# Side-chain chemistry of a minibinder against a thioredoxin domain-containing protein

The site on this thioredoxin domain-containing protein poses a problem of mixed chemistry. Aliphatic side chains lie among carboxylates, hydroxyls and loop backbone, so a binder must cover nonpolar surface while compensating the polar groups it strips of water.

Target sequence: MSTAPGAGAVGAPQAPGDLPRAVATAPGGVVVLAAEDLGAALGARATVVQFSSTFCTPCRRTRLVVEHALRSEPGVVHVELDVADHLALGERLDVTSTPTVLVLDVRGRVRRRAAGVPTLAQVRAALADATA

Starting binder, a 72-residue helical design: NPQIEAAEQAYEDAQDFYGYIERALRRNERRAAGGDDKLEREVRNARRYLRSMARRIRRMLRYLRELYRAAQ

Predicted structure:
């Protein structure tokens, strides 16, 4: 069932695909990342992966939000990857901006993905989902 | 107005990201000149990545121009 605007409404131009809340890039399936993809062990309960770059002011804000959320989450690790050092992974995951944040469950399955600075509530909700 | 501001920020962010990947590519190209096959593969992958991002940036600019036009 569509909720598209009625015939009399003027539609705004549609944003290009791959906007900040884009779904995982793997067609038809859940994207799964291994420790070797990250160069770090997965967390016992979940993993927050953050793609960053050197000239990315919002990446600092994202780091702070994620680290704050993790203060109350034992067994969850924050893995921050400089995209320049992880070009193959960035391409595979279709990373097109920094920060880009992924939340992985204990098996490395990407449960949530967001481009831009997430809110604390978004991080907490993603962790609740990934650890359920 | 907030829609235009968000699109402008996204466009600038994409251009900055492109520049960041391009600098990584140039570093790898210099290193690959020593005959390292793994680095050559990395360079080919990075060129493909840049081409994909260039297409995306062009679409973002087109979208931004449409937003400006719609706001007149």

All structures, and all gains, losses and neutral effects, are computational estimates rather than measurements. Each mutant is built on and compared with the reference, the best design so far. Target residues are labelled as such; all others are the binder's.

## 1. p.Arg56Thr + p.Tyr63Leu

The predicted effect of p.Arg56Thr + p.Tyr63Leu on affinity is strongly detrimental. In the reference, Arg56 on helix 2 forms salt bridges with target Asp18 and Asp94, while Tyr63 covers the target's Pro13–Pro16 loop. Losing the charge, the ring or both may be responsible, but the mutant cannot be placed reliably.

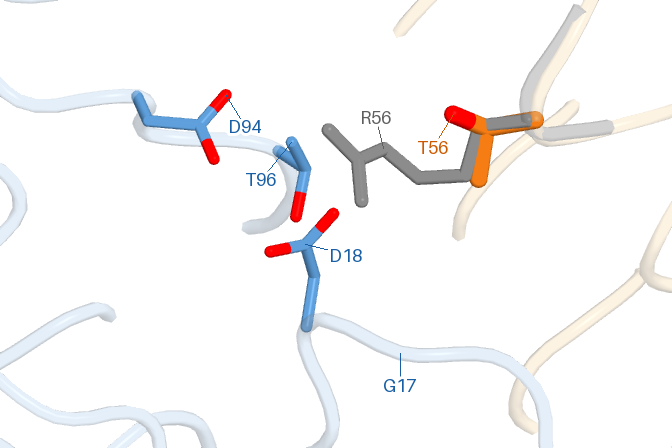
The p.Arg56Thr edit laid onto the earlier pose near target Asp18, Asp94 and Thr96, with the old side chain gray, the new one orange and target residues blue. The close-ups each come from a single predicted structure, whose polar contacts are dashed; the description keeps to bonds found in a majority of the models.

## 2. p.Met53Leu

Carrying p.Met53Leu, the binder is greatly improved in predicted binding. Met53 on helix 2 has no stable partner, whereas Leu53 rests against target Thr96. The pose shifts, costing Tyr49 its hydrogen bond to the backbone of target Gly90. The less flexible leucine plausibly offers a better-defined nonpolar surface. This mutant becomes the reference.

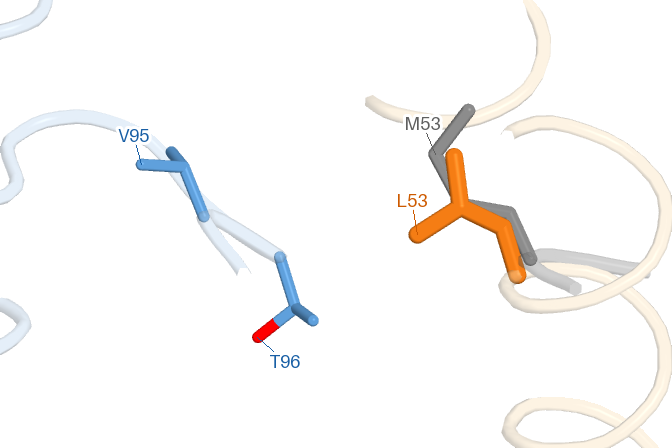
The p.Met53Leu edit beside target Val95 and Thr96.

## 3. p.Glu66Trp

With p.Glu66Trp, modelled binding suffers severely. Glu66, late in helix 2, lies against target Pro13, but Trp66 meets target Val83 and Val95–Thr98 in a different pose. Phe17 occupies that patch in the starting design, suggesting that the indole draws the binder into a poorer, competing arrangement.

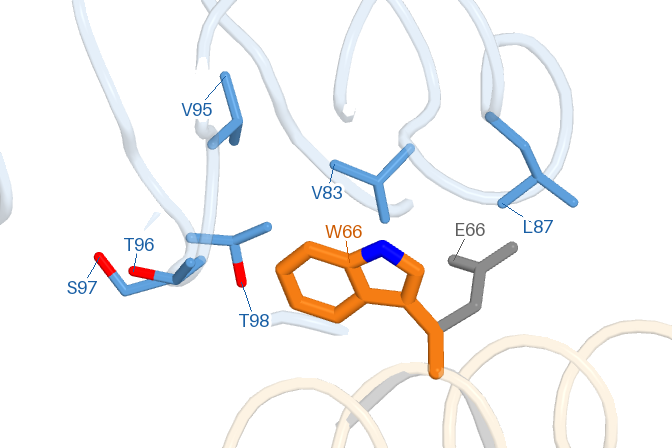
The p.Glu66Trp edit near target Val83 and Val95–Thr98, with the old binder laid onto the new pose.

## 4. p.Leu53Phe

The p.Leu53Phe mutant is predicted to fall far below the reference. Both side chains contact target Thr96, although the pose shifts. The contacts leave the loss unexplained; since methionine also fares poorly, shape may matter more here than hydrophobicity.

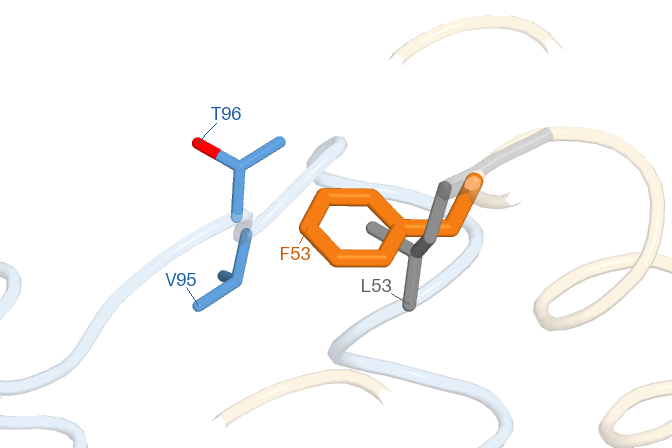
The p.Leu53Phe edit beside target Val95 and Thr96.

## 5. p.Ala70Ser

No appreciable effect on affinity is expected from p.Ala70Ser. Ala70, near the C-terminus, makes no persistent contact, and serine only grazes target Pro13 as a shift brings Arg48 against target Glu91. The position appears peripheral, and alanine stays.

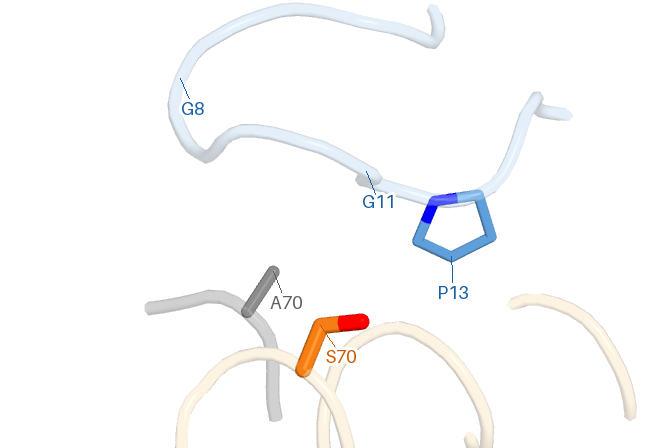
The p.Ala70Ser edit near target Gly8, Gly11 and Pro13.

## 6. p.Ile21Val + p.Asn45Ala

Bearing p.Ile21Val + p.Asn45Ala, the binder is improved in computed binding. On helix 1, Val21 only brushes target Val83 and Leu87, which isoleucine covers. On helix 2, Ala45 sits against target Ala88, replacing asparagine's marginal contact with target Glu91.

In the shifted pose, Tyr49 gains packing with target Val95 and Arg48 with target Glu91, while Tyr20 leaves target Val83. Smaller side chains may let the helices settle better, though neither edit is isolated. Both enter the reference.

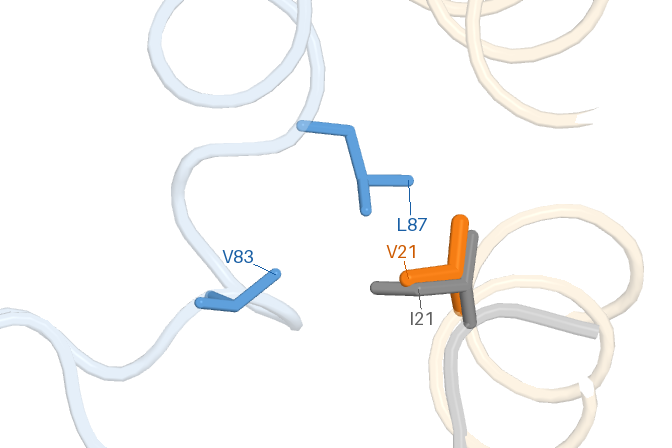
The p.Ile21Val edit beside target Val83 and Leu87.

## 7. p.Asp37Pro

With p.Asp37Pro, predicted binding is essentially unaffected. Neither residue engages the target steadily, although the pose moves. Proline is probably tolerated because it lies at the beginning of helix 2, where its missing amide hydrogen matters little. The reference stands.

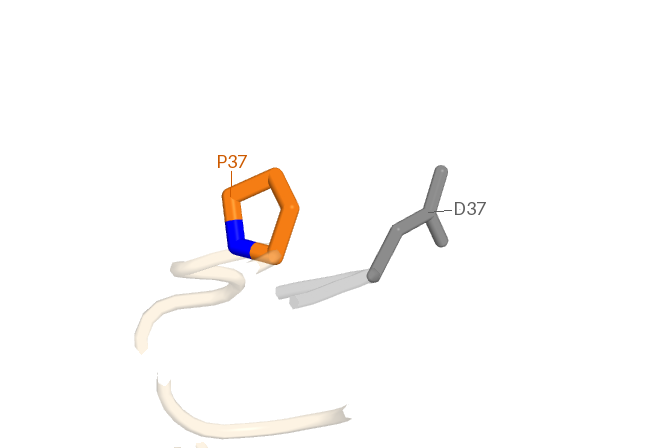
The p.Asp37Pro edit, with no target residue near enough to draw.

## 8. p.Tyr20Met + p.Tyr49His

The p.Tyr20Met + p.Tyr49His mutant underperforms the reference in the model. Tyr20 on helix 1 hydrogen-bonds to target Asp82 and to both side chain and backbone of target Thr54; methionine offers only packing. His49 on helix 2 retains the hydrogen bond to the backbone of target Val95 but loses packing with target Leu87, Gly90 and Val95. New contacts from Glu42 to target Leu87 and Ala88 apparently cannot compensate.

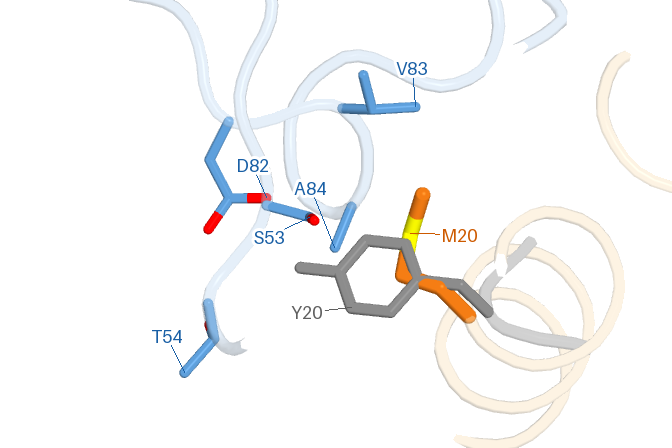
The p.Tyr20Met edit among target Ser53, Thr54 and Asp82–Ala84.

## 9. p.Phe17Tyr + p.Arg56Leu

The computed effect of p.Phe17Tyr + p.Arg56Leu on affinity is highly unfavorable. Tyr17 on helix 1 keeps most of phenylalanine's contacts, losing target Thr98 but adding a hydrogen bond to the backbone of target Val95. Leu56 still meets target Thr96 but forfeits the salt bridge to target Asp18. Either burying a hydroxyl or removing the charge could be costly.

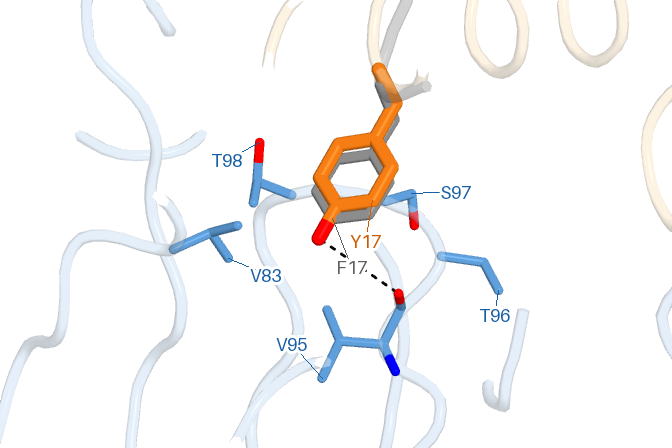
The p.Phe17Tyr edit against target Val83 and Val95–Thr98.

## 10. p.Glu66Tyr

Carrying p.Glu66Tyr, the binder is about unchanged in predicted binding. Tyrosine lies against target Pro13 as glutamate does, with a shift in pose. The tryptophan penalty therefore seems not to reflect a general intolerance of aromatic rings here. Glu66 is retained.

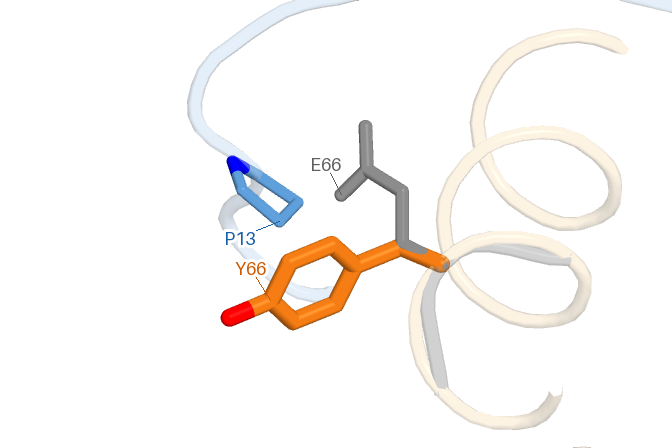
The p.Glu66Tyr edit beside target Pro13, with the old binder laid onto the new pose.

## 11. p.Asn28Leu + p.Tyr49Trp

Under p.Asn28Leu + p.Tyr49Trp, modelled binding suffers. Leu28 on helix 1 packs against target Leu87, which asparagine scarcely reaches. Trp49 preserves tyrosine's contacts and adds target Val83, while Arg48 loses its packing with target Glu91. The larger ring may disturb its neighbor, but the contacts do not settle the cause.

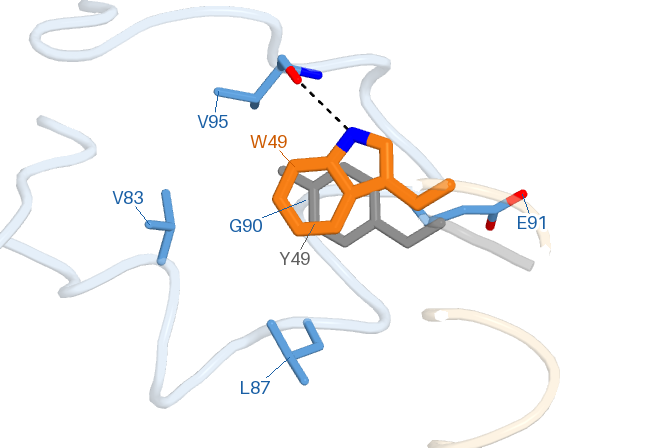
The p.Tyr49Trp edit among target Val83, Leu87, Gly90, Glu91 and Val95.

## 12. p.Tyr20His + p.Met60Val

The p.Tyr20His + p.Met60Val mutant is expected to bind less well than the reference. His20 contacts only target Ser53, giving up the hydrogen bonds to target Thr54 and Asp82. Position 60 has no lasting target contact in either form. Histidine may be too short to replace the phenol, although an indirect effect of Val60 remains possible.

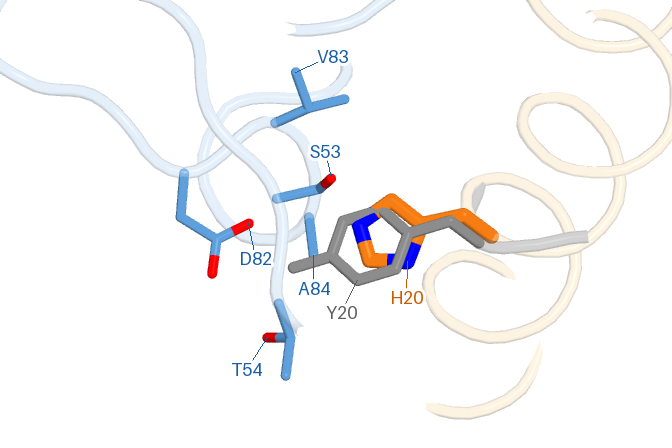
The p.Tyr20His edit near target Ser53, Thr54 and Asp82.

## 13. p.Ala24Leu + p.Arg27Gln

The expected effect of p.Ala24Leu + p.Arg27Gln on affinity is detrimental. On helix 1, Leu24 keeps alanine's contact with target Ala84 but loses target Leu87. Gln27 lacks arginine's salt bridge to target Asp85 and its hydrogen bond to the backbone of target Ala84. The pose shifts and, despite gains elsewhere, Tyr20 separates from target Thr54. Added bulk and lost charge are both plausible causes.

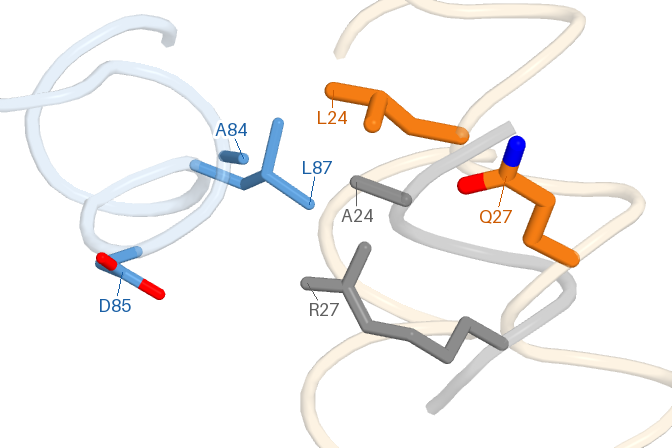
The p.Ala24Leu + p.Arg27Gln edits beside target Ala84, Asp85 and Leu87.

## 14. p.Glu42Gln + p.Tyr49Leu

Bearing p.Glu42Gln + p.Tyr49Leu, the binder is severely impaired in predicted binding. The hydrogen bond from position 42 on helix 2 moves along the target backbone from Ala88 to Leu87. Leu49 touches only target Glu91, losing tyrosine's broad packing and its bond to target Val95. This suggests that leucine cannot span the same surface, though Gln42 may contribute.

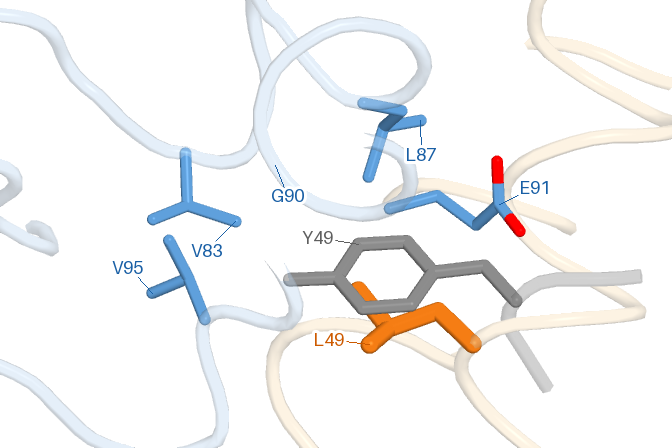
The p.Tyr49Leu edit near target Leu87, Gly90, Glu91 and Val95.

## 15. p.Tyr63Met + p.Glu66Leu

With p.Tyr63Met + p.Glu66Leu, computed binding is largely unaffected. Both positions release the target's Pro13–Pro16 loop as the pose shifts, so these contacts appear dispensable. That hints, without proof, that losing Arg56 is the greater cost in mutant 1. Neither edit is kept.

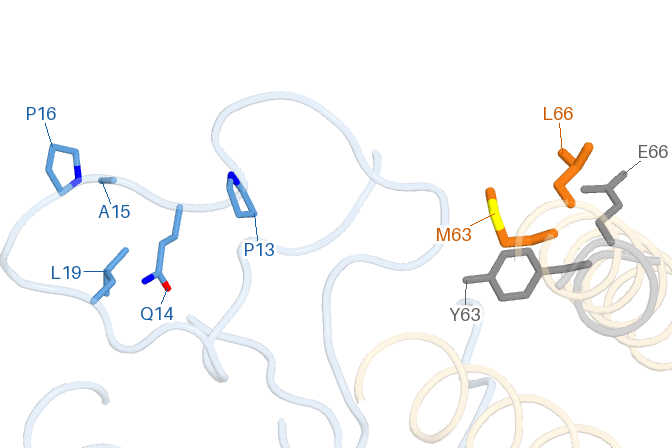
The p.Tyr63Met + p.Glu66Leu edits near target Pro13–Pro16 and Leu19.

## 16. p.Ala24Gly + p.Asn28Leu

The p.Ala24Gly + p.Asn28Leu mutant is predicted to outperform the reference. Gly24 only skims target Ala84 and Leu87, against which alanine packs, and Leu28, like asparagine, hardly reaches target Leu87. Elsewhere, Tyr20 and Tyr49 both gain contact with target Val83. Removing a methyl group may let these rings approach more closely, while leucine could offset glycine's low helix propensity. The pair enters the reference, with neither edit credited alone.

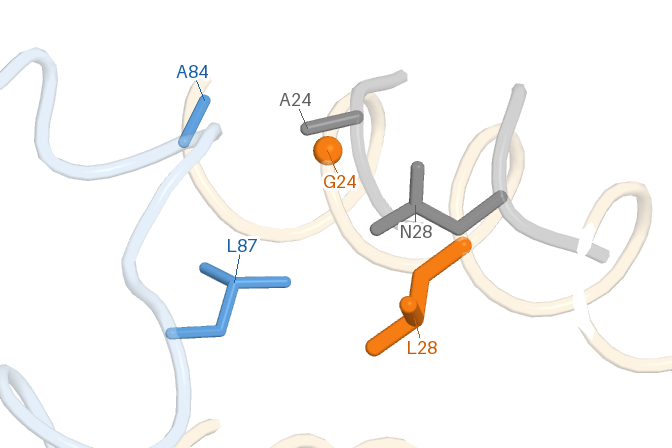
The p.Ala24Gly + p.Asn28Leu edits beside target Ala84 and Leu87.

## 17. p.Ala46Leu

The modelled effect of p.Ala46Leu on affinity is strongly detrimental. Both residues meet target Leu87 from helix 2, but with leucine, Ala45 leaves target Ala88 and Arg48 loses its packing and salt bridge with target Glu91. The larger side chain probably wedges the binder away from the target helix.

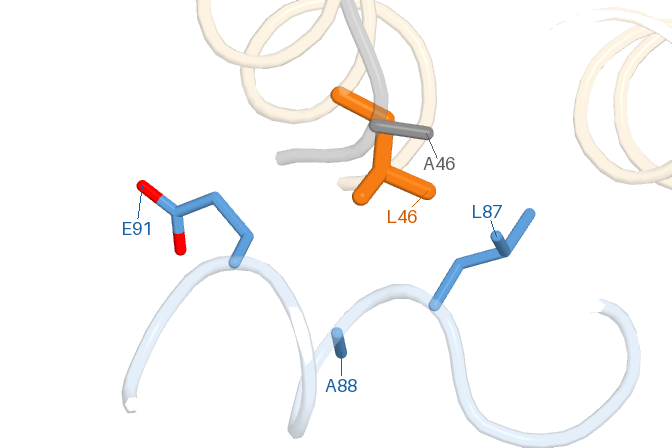
The p.Ala46Leu edit near target Leu87, Ala88 and Glu91.

## 18. p.Phe17His + p.Arg48Tyr

Carrying p.Phe17His + p.Arg48Tyr, the binder is impaired in predicted binding. His17 exchanges packing against target Val95 for a hydrogen bond to its backbone, and Tyr48 makes only glancing contact with target Glu91, arginine's salt-bridge partner. Reduced nonpolar burial and lost charge pairing may each contribute.

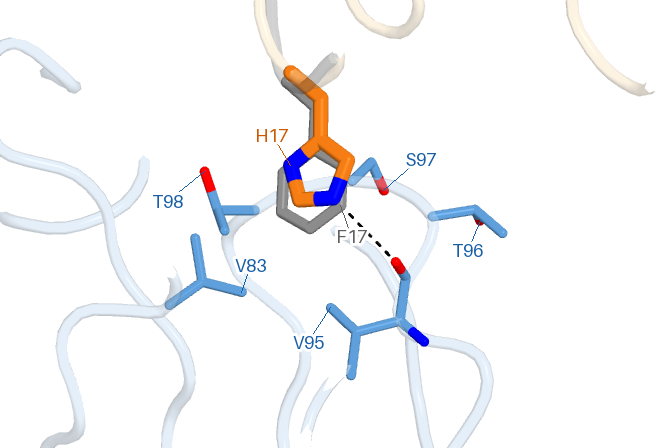
The p.Phe17His edit near target Val83 and Val95–Thr98, with the old binder laid onto the new pose.

## What the predictions favor

The best design overall is mutant 16, which carries p.Ile21Val + p.Ala24Gly + p.Asn28Leu + p.Asn45Ala + p.Met53Leu. It is predicted to bind far better than the starting design, and its interface is modelled with confidence.

Final sequence: NPQIEAAEQAYEDAQDFYGYVERGLRRLERRAAGGDDKLEREVRAARRYLRSLARRIRRMLRYLRELYRAAQ

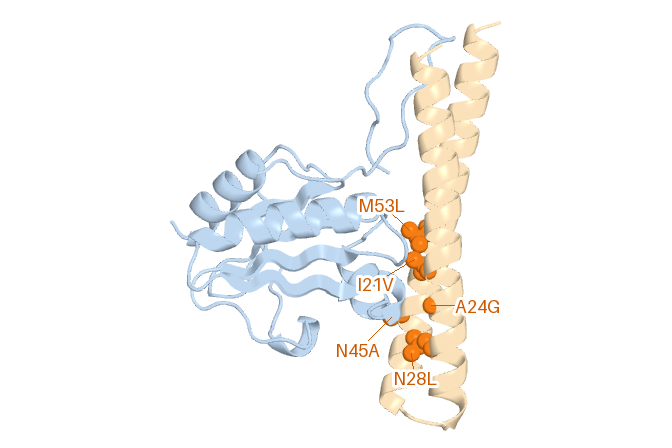
The final complex, with the target pale blue, the binder pale orange and side chains that differ from the start as orange spheres.

The predictions favor an aromatic core: Phe17 on target Val83 and Val95–Ser97, Tyr20 hydrogen-bonded to target Thr54 and Asp82, and Tyr49 reaching from target Leu87 to the backbone of target Val95. Around it they favor arginines, with Arg27 pairing with target Asp85, Arg48 with target Glu91, and Arg56 resting on target Thr96, although its earlier salt bridges are absent from the final model. All these preferences are inferred from paired edits.

Single edits support leucine at position 53, against target Thr96, and alanine at 46, against target Leu87. Small residues also appear preferable at 21, 24 and 45, facing the target helix, while positions 37, 63, 66 and 70 allow some variation. The models disfavor added bulk against that helix, methionine or phenylalanine at 53, tryptophan at 66, and the tested replacements of the core rings and interface arginines.